# Nanobody mutations at a phosphatase interface

The target is a PPM-type phosphatase domain-containing protein from Paenibacillus.

Target sequence: MGQDYITYKITDDSILFCVCDGVSQSFYGNLAAKYLGDSLLKFMSESDCFNSADSEVVKYKLSSGLQQMTAPATNMINHYELPSHIGGLFREVLEEKRLKGSETTFVCGKISYTADSNKGQITVAWLGDTAIRLFDHGTEIPGLVSGFSQWNRWSTCHGVMGEGPSILSMDLAKGSGGPNCIQIFTDGLMGYRNWKRYPENAELRQMIETSYNHVASDDVSFLEIRWN

Starting nanobody (VHH), numbered sequentially along the chain: ELQLVESGGGLVQAGGSLTVSCAASGFTFSNNPMGWSRQAPGKERELVAAITRSGLAIYADTVKGRFTISRDNAKNTLYLQMNSLKPEDTAMYYCAAVNRPVYGAPPENYKYWGQGTQVTVSG

Predicted complex (target, then binder):
């Protein structure tokens, strides 16, 4: 069942984006995914947090925002009406899951350029195991992002679980040797594999092709943003 | 008054390439985010790509790195380069000026639309 949620906002000089992958074993993980995705987009729109080049400032403010998003999410889950056709033991199991809450991972970010300076900035934050790939004109840049874990997630009942969000924040210059493309893939690549051991490049390629060809394409969501 | 005119559509074989263009007049092109959407028969209109006034571009999952949106502000022209075309890319392609701010890519967030140009991919 697809529990991915992708949302974004296009402004004159920037793109704000969020990719959430709801946790299938949680209470209707799509609820956390949609709620958090919309809430993060609003947070990035209404604050200058993601304008900062200091990743520790971003991490601090985002962590505070995630905590503030939790209580309304708990209330939403407590008042979510199950479909009337669900009854018996199945309803009882779902009500037990409700007490533990809905859960999701996320990748969110802001990329901006000003029209008159050829200068820009990228800030990306993530919690979980959604894949992030960065490229410089078709060549992947290794080592800019790390800290992926299937145990890191956000809960409607508990807020951030596991380690806190990871942040990449950096200035962009047109024509420099920095990234000019970001790709974000959900679950089908990194979701439950090999977080105990980092895969070799040949294994990674095979995992991508196997997931893409064997798992239905609807189970892998993909977002791409490019700049020059 | 604002006008958007698409051109460059046609028939192309699967695996081929095609560029569609959108000429804009009657407004300040360089101040507006722009986008391409498409609609196949019997399907809902979907975003293909969008680009900010400074050239940041976002692409829909369905095009998976095969397409490139670009703009030439001096010529008031928007482009969509389509490579590795598939039969499922067959659609009417529409140019749009993006209403600000835009959340996601629903067609109702675009203020102005062109008449469209047909792209047909055979094989």
């Amino acid at each position: 069942m697809g529990q991915d949620y992708i949302t974004y906002k296009i402004t004159d000089d920037s793109i704000l984006f969020c990719v959430c992958d709801g946790v299938s074993q949680s209470f209707y993980g799509n609820l956390a995914a949609k709620y958090l995705g919309d809430s993060l987009l609003k947070f990035m729109s209404e604050s200058d947090c993601f304008n900062s080049a200091d990743s520790e400032v971003v991490k601090y403010k985002l962590s505070s925002g995630l905590q503030q998003m939790t209580a309304p999410a708990t209330n939403m889950i407590n008042h979510y009406e199950l479909p009337s056709h669900i009854g018996g033991l199945f309803r009882e199991v779902l009500e037990e899951k409700r007490l533990k809450g809905s859960e999701t991972t996320f990748v969110c970010g802001k990329i901006s350029y000003t029209a008159d300076s050829n200068k820009g900035q990228i800030t990306v934050a993530w919690l979980g195991d959604t894949a992030i790939r960065l490229f410089d004109h078709g060549t992947e840049i290794p080592g800019l992002v790390s800290g992926f874990s299937q145990w890191n997630r956000w809960s409607t009942c508990h807020g951030v679980m596991g380690e806190g969000p990871s942040i990449l924040s950096m200035d962009l210059a047109k024509g420099s040797g920095g990234p000019n493309c970001i790709q974000i893939f959900t679950d089908g690549l990194m979701g439950y594999r090999n977080w105990k051991r980092y895969p070799e490049n040949a294994e990674l390629r095979q995992m991508i092709e196997t997931s893409y060809n064997h798992v239905a394409s609807d189970d892998v969501s993909f977002l791409e943003i490019r700049w020059n | 008054e604002l006008q958007l005119v698409e051109s460059g559509g046609g028939l192309v074989q699967a695996g081929g390439s095609l560029t569609v263009s959108c000429a804009a007049s009657g407004f300040t092109f360089s101040n507006n985010p722009m986008g391409w959407s498409r609609q196949a028969p019997g399907k809902e209109r979907e975003l293909v790509a969008a680009i900010t006034r400074s050239g940041l571009a976002i692409y829909a999952d369905t095009v998976k790195g095969r397409f490139t949106i670009s703009r030439d502000n001096a010529k008031n022209t928007l482009y969509l380069q389509m490579n590795s075309l598939k039969p499922e890319d067959t659609a009417m392609y529409y140019c749009a000026a993006v209403n600000r701010p835009v959340y996601g890519a629903p067609p109702e967030n675009y203020k102005y639309w062109g008449q469209g140009t047909q792209v047909t991919v055979s094989g």

All structures and binding effects here are model predictions, not experimental findings.

## CDR2 and neighboring CDR1

The first design carries the binder mutations T52N and I58Y. In CDR2, T52 rests against target D13 and I15, while I58 sits among target Y8, I10, I15, L223 and I225. Binding is expected to decrease sharply relative to the start, which remains the working design. The variant has no reliable modelled pose. Tyrosine may crowd the hydrophobic patch, but either mutation could be responsible.

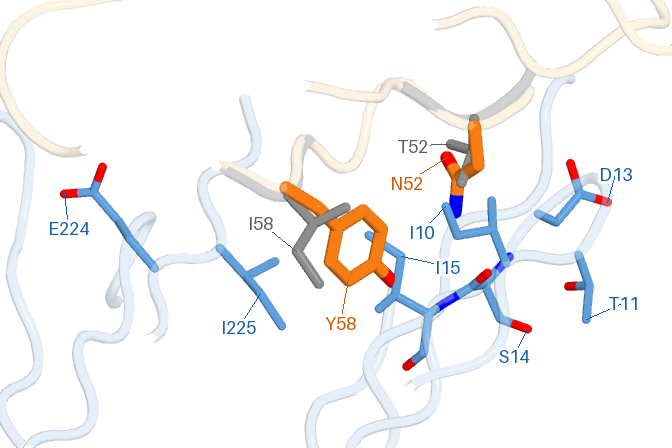
T52N and I58Y overlaid on the earlier pose, with old side chains gray, new ones orange, and target residues including D13, I15 and I225 blue. Throughout, dashed lines are the polar contacts of just the one model drawn; only those that persist from model to model count as bonds in the text.

L56V shortens a CDR2 leucine that contacts target S14, I15, I111, S112, Y113 and W227. The binder is predicted to hold on far more loosely than the working design does, and it cannot be placed with confidence. Valine is still hydrophobic, so this pocket probably needs leucine's reach and shape as well.

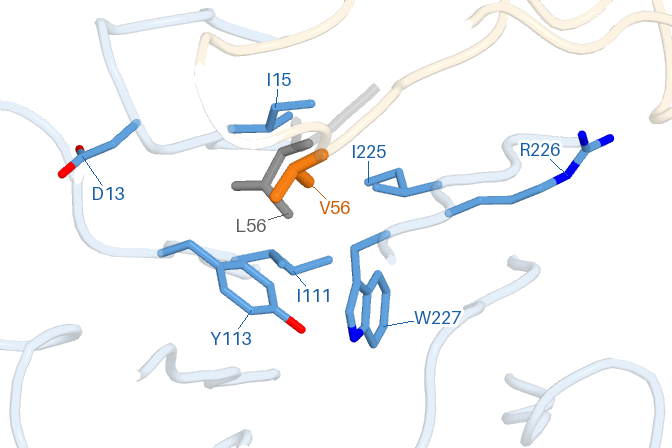
L56V with target I15, I111, Y113 and W227.

P33L changes a CDR1 proline that only grazes target I10, T11 and D12. The model estimates that binding is greatly diminished. With no dependable pose, contacts cannot explain the loss.

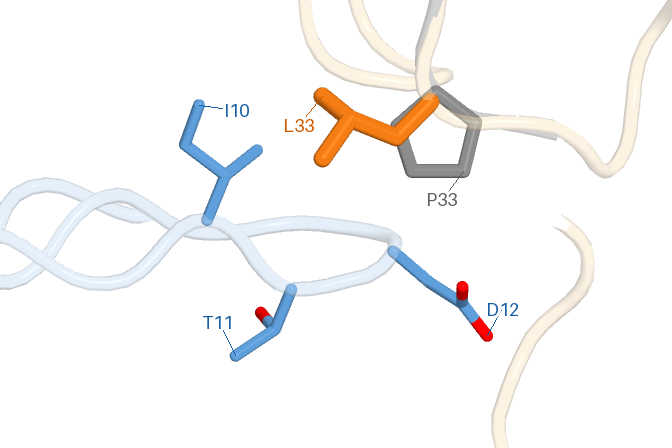
P33L overlaid on the earlier pose, beside target I10, T11 and D12.

The next design pairs A57V with I58Y. Binder A57 shares a backbone hydrogen bond with target R226, and I58 occupies the patch around target I10 and I225. The pair is predicted to be strongly affinity-lowering, and no clear pose emerges. Both designs containing Y58 fare badly, which casts suspicion on the large ring without isolating it.

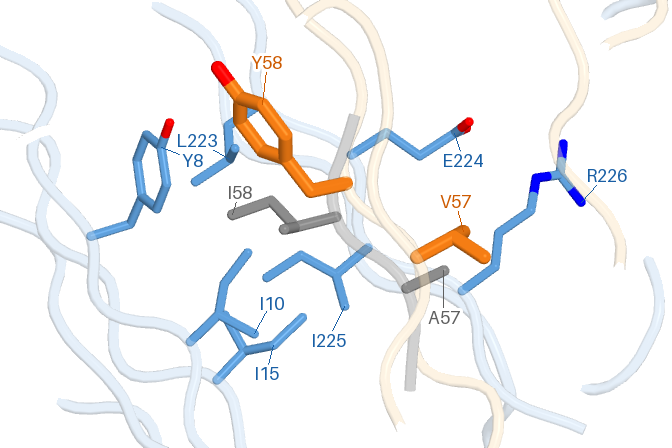
A57V and I58Y with target Y8, I10, I225 and R226.

## The CDR2 turn and CDR3

S54G removes a CDR2 side chain lying against target A115. It comes with Y103D, which replaces a CDR3 tyrosine that hydrogen-bonds to target K9 and leans on K9 and L41. Binding is expected to increase, and both mutations enter the working design.

The new residues make only glancing contacts, G54 with target D12, D13, Y113 and A115, and D103 with target Y8 and K9. In the framework, the G65 backbone gains a hydrogen bond to target R205, while D61 loses contact with target F222. Glycine may ease the turn, or aspartate may complement the charge of K9, but their contributions cannot be separated.

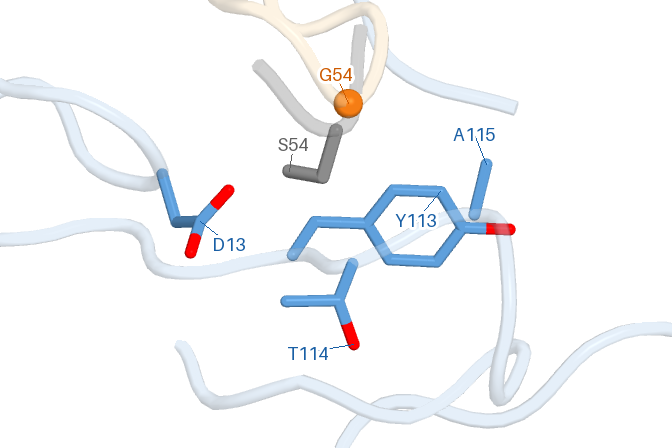
S54G with target D13, Y113, T114 and A115.

G54R puts a long, charged side chain where glycine skims target D12, D13, Y113 and A115. The modelled grip is far looser than the working design's, with no trustworthy pose. Since serine and glycine are both accommodated, limited space is a likely reason.

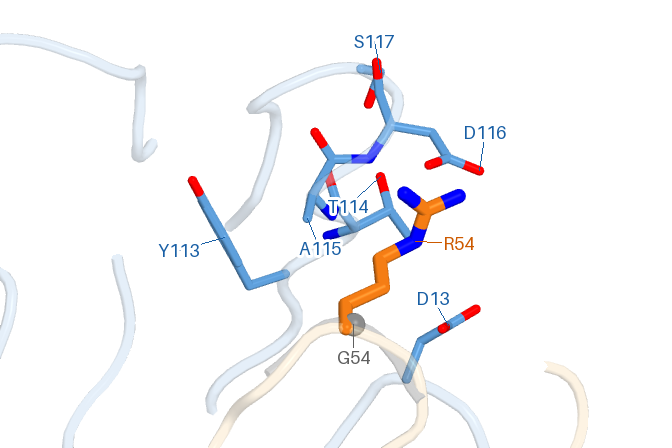
G54R overlaid on the earlier pose, near target D13, Y113 and A115.

Another design combines G54R with R53Y. Binder R53, beside the lightly engaged glycine, lies against target D12, bonds to its backbone and forms a salt bridge with D13. The model estimates a large loss of binding and leaves the pose unresolved. G54R alone does similar damage, so this says little about tyrosine.

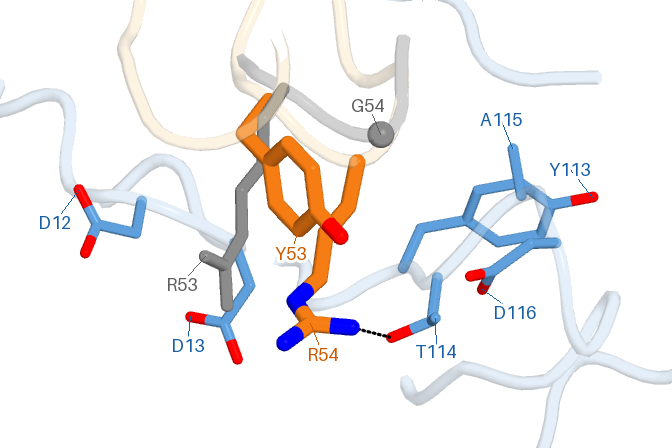
R53Y and G54R with target D12, D13, Y113 and A115.

R53H changes only the arginine that engages target D12 and D13. The variant is predicted to be affinity-lowering. Histidine keeps the backbone bond but loses the D12 packing and the D13 salt bridge. Elsewhere, binder G54 gains a backbone bond to target A115, and binder G65 loses its bond to R205. A shorter, mostly neutral side chain probably suits this acidic loop less well.

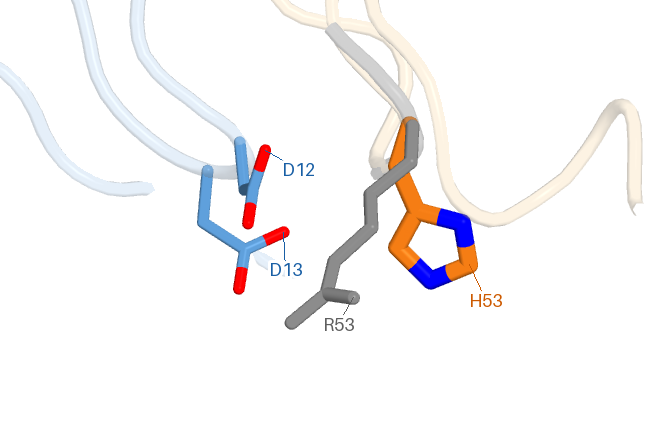
R53H with target D12 and D13.

V102E and G104W alter CDR3 residues whose backbones pair with target I10 and Y8, respectively. Binding is expected to stay about level, and neither mutation is kept. Both backbone bonds disappear. E102 merely brushes target K9, while W104 settles against K9 and L41, so tryptophan's broad surface may compensate for the lost pairing.

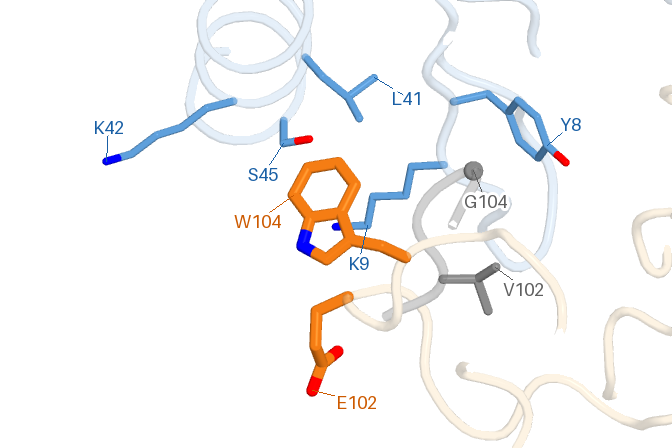
V102E and G104W near target Y8, K9 and L41, with the old binder overlaid on the new pose.

## The hydrophobic patch and its rim

L56H and I58L change the CDR2 residues that meet target I15, with L56 also reaching W227 and I58 reaching I225. The binder is predicted to hold on far more loosely, and its placement is uncertain. Burying polar histidine may be costly, and leucine branches differently from isoleucine, but neither effect is isolated.

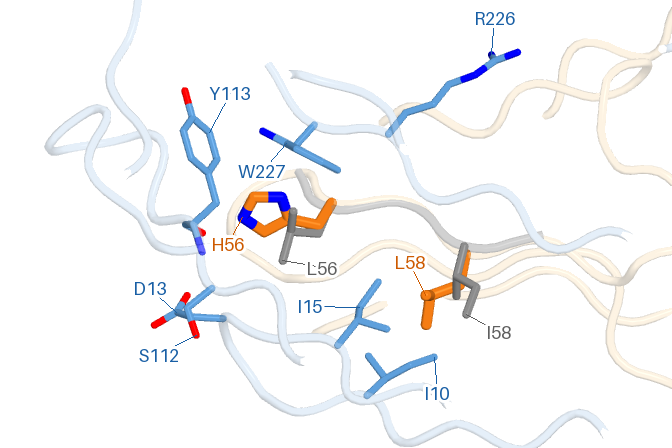
L56H and I58L overlaid on the earlier pose, among target I10, I15, Y113 and W227.

N32Y and P33I both lie in CDR1. N32 has no persistent target contact, and P33 now rests on target D12. The model estimates that the pair boosts binding, and both join the working design.

I33 fits against target I10 and T11, whereas Y32 finds no stable partner on the target. Binder P101 gains contact with T11, and a salt bridge to target D12 passes from binder R100 to R53. The I33 packing is a plausible cause, though Y32 could help indirectly. The contrast with P33L suggests that shape or neighboring sequence matters beyond hydrophobicity.

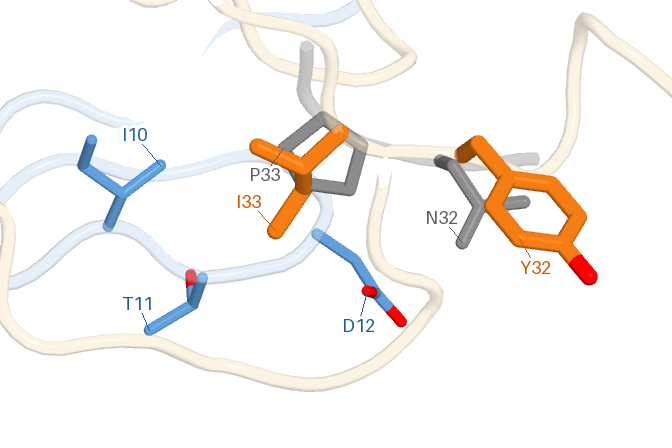
N32Y and P33I with target I10, T11 and D12.

T52D and D103P follow. Binder T52 sits against target D13 and I15, while D103 lightly touches target Y8 and K9. This design is predicted to be strongly affinity-lowering and yields no reliable pose. Aspartate may repel D13, or proline may distort CDR3. As with T52N, losing threonine's methyl group could also matter, but neither replacement is tested alone.

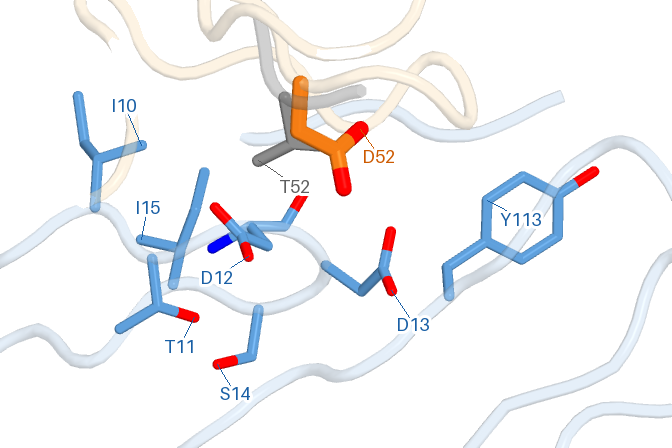
T52D overlaid on the earlier pose, near target D12, D13 and I15.

I58V trims the side chain among target Y8, I10, I15, L223 and I225. Its partner, V102P, replaces a residue that touches target I10 and bonds to its backbone. Binding is expected to fall steeply, with no convincing pose. Valine may leave a cavity, and proline cannot donate a backbone hydrogen bond. The V102E and G104W design tolerates losing the I10 bond, however, so that loss alone may not explain the result.

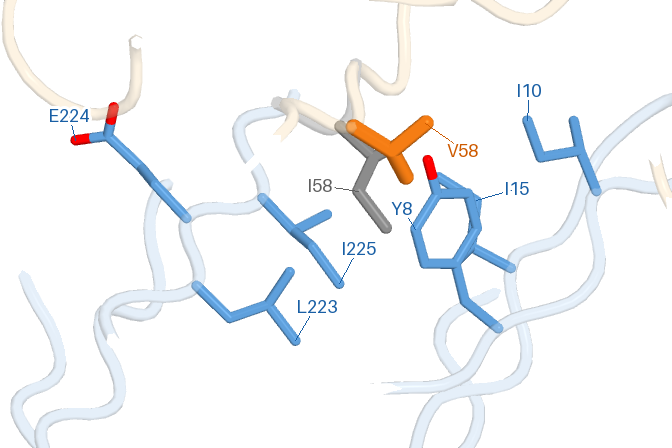
I58V overlaid on the earlier pose, among target Y8, I10, I15, L223 and I225.

A50V enlarges a CDR2 residue just within reach of target I10. The binder is predicted to hold on about as tightly as the working design does, and alanine stays. Valine makes fuller contact with I10, but binder T52 loses its contact with target I15, and binder K64 loses a hydrogen bond to the target V220 backbone. These changes may cancel.

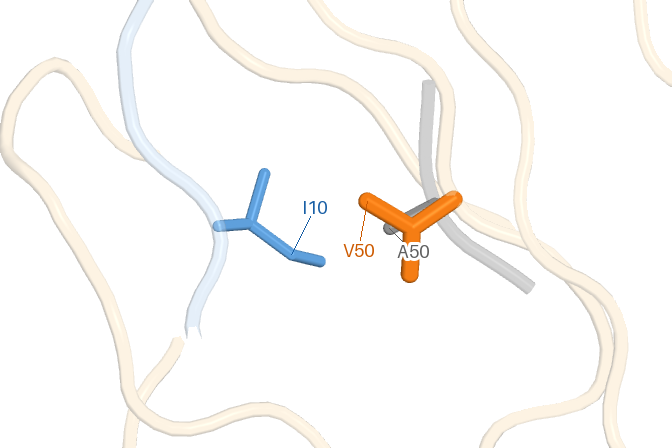
A50V with target I10.

L56S comes with D103M. Binder L56 now nestles among target S14, I15, I111, I225 and W227, while D103 grazes target Y8 and K9. The model estimates greatly diminished binding and cannot settle on a pose. Methionine's role is unknown, but small, polar serine probably leaves the pocket underfilled, consistent with L56V.

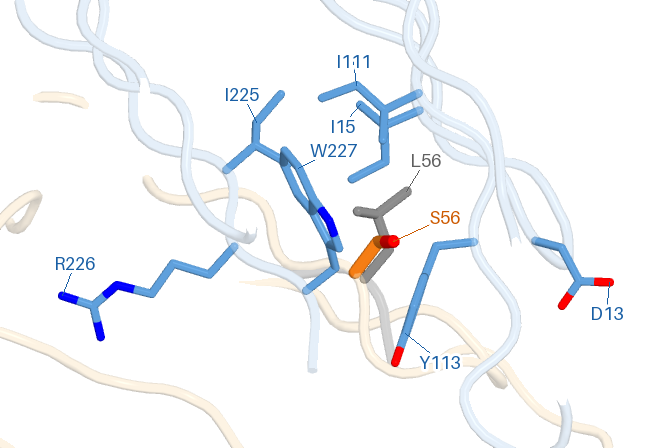
L56S overlaid on the earlier pose, among target I15, I111, I225 and W227.

## The far end of CDR3

K111D reverses the charge of a binder residue with no lasting target contact. The variant is predicted to be affinity-enhancing and becomes the working design. D111 also lacks steady contact, although framework D61 regains its contact with target F222. Direct contacts at the mutated site do not explain the gain, which may reflect loop shape or longer-range electrostatics.

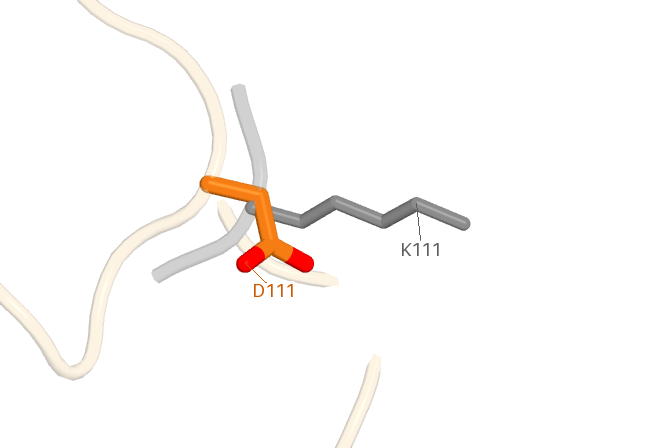
K111D, with no target residue close enough to be drawn.

## The whole interface

The best design overall carries N32Y, P33I, S54G, Y103D and K111D. It is predicted to bind far better than the start, with a confidently modelled interface.

Final sequence: ELQLVESGGGLVQAGGSLTVSCAASGFTFSNYIMGWSRQAPGKERELVAAITRGGLAIYADTVKGRFTISRDNAKNTLYLQMNSLKPEDTAMYYCAAVNRPVDGAPPENYDYWGQGTQVTVSG

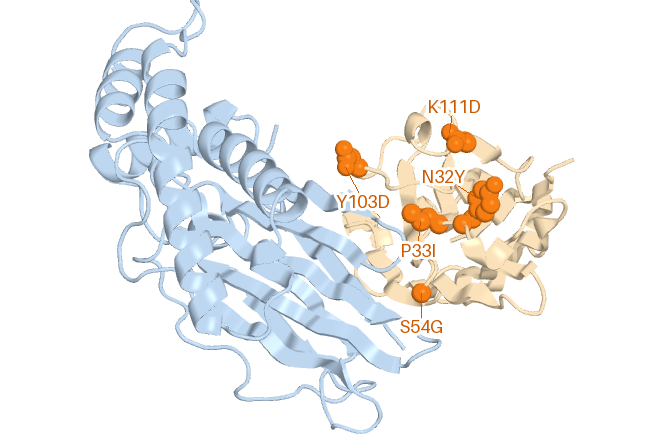
The final complex, with the target pale blue, the binder pale orange and side chains that differ from the start as orange spheres.

The predictions favor a hydrophobic CDR2 core, with L56 reaching target I15, I111 and W227, and I58 covering the patch around target I10 and I225. Every design that alters either is computed to bind far worse, though only L56 is tested alone. Backbone pairing flanks this core: binder A57 and Y59 meet target R226 and E224, while binder V102 and G104 meet target I10 and Y8 in an apparently more adaptable arrangement.

Around the rim, the predictions favor keeping binder T52 and a very small residue at 54. Arginine is preferred to histidine at 53, although its salt bridges are absent from the final model. Binder I33 is favored together with Y32, D103 together with G54, and aspartate over lysine at 111. The predictions argue against shortening L56, making it polar, reshaping I58, adding bulk at 54, or assuming that any hydrophobic side chain will serve at 33.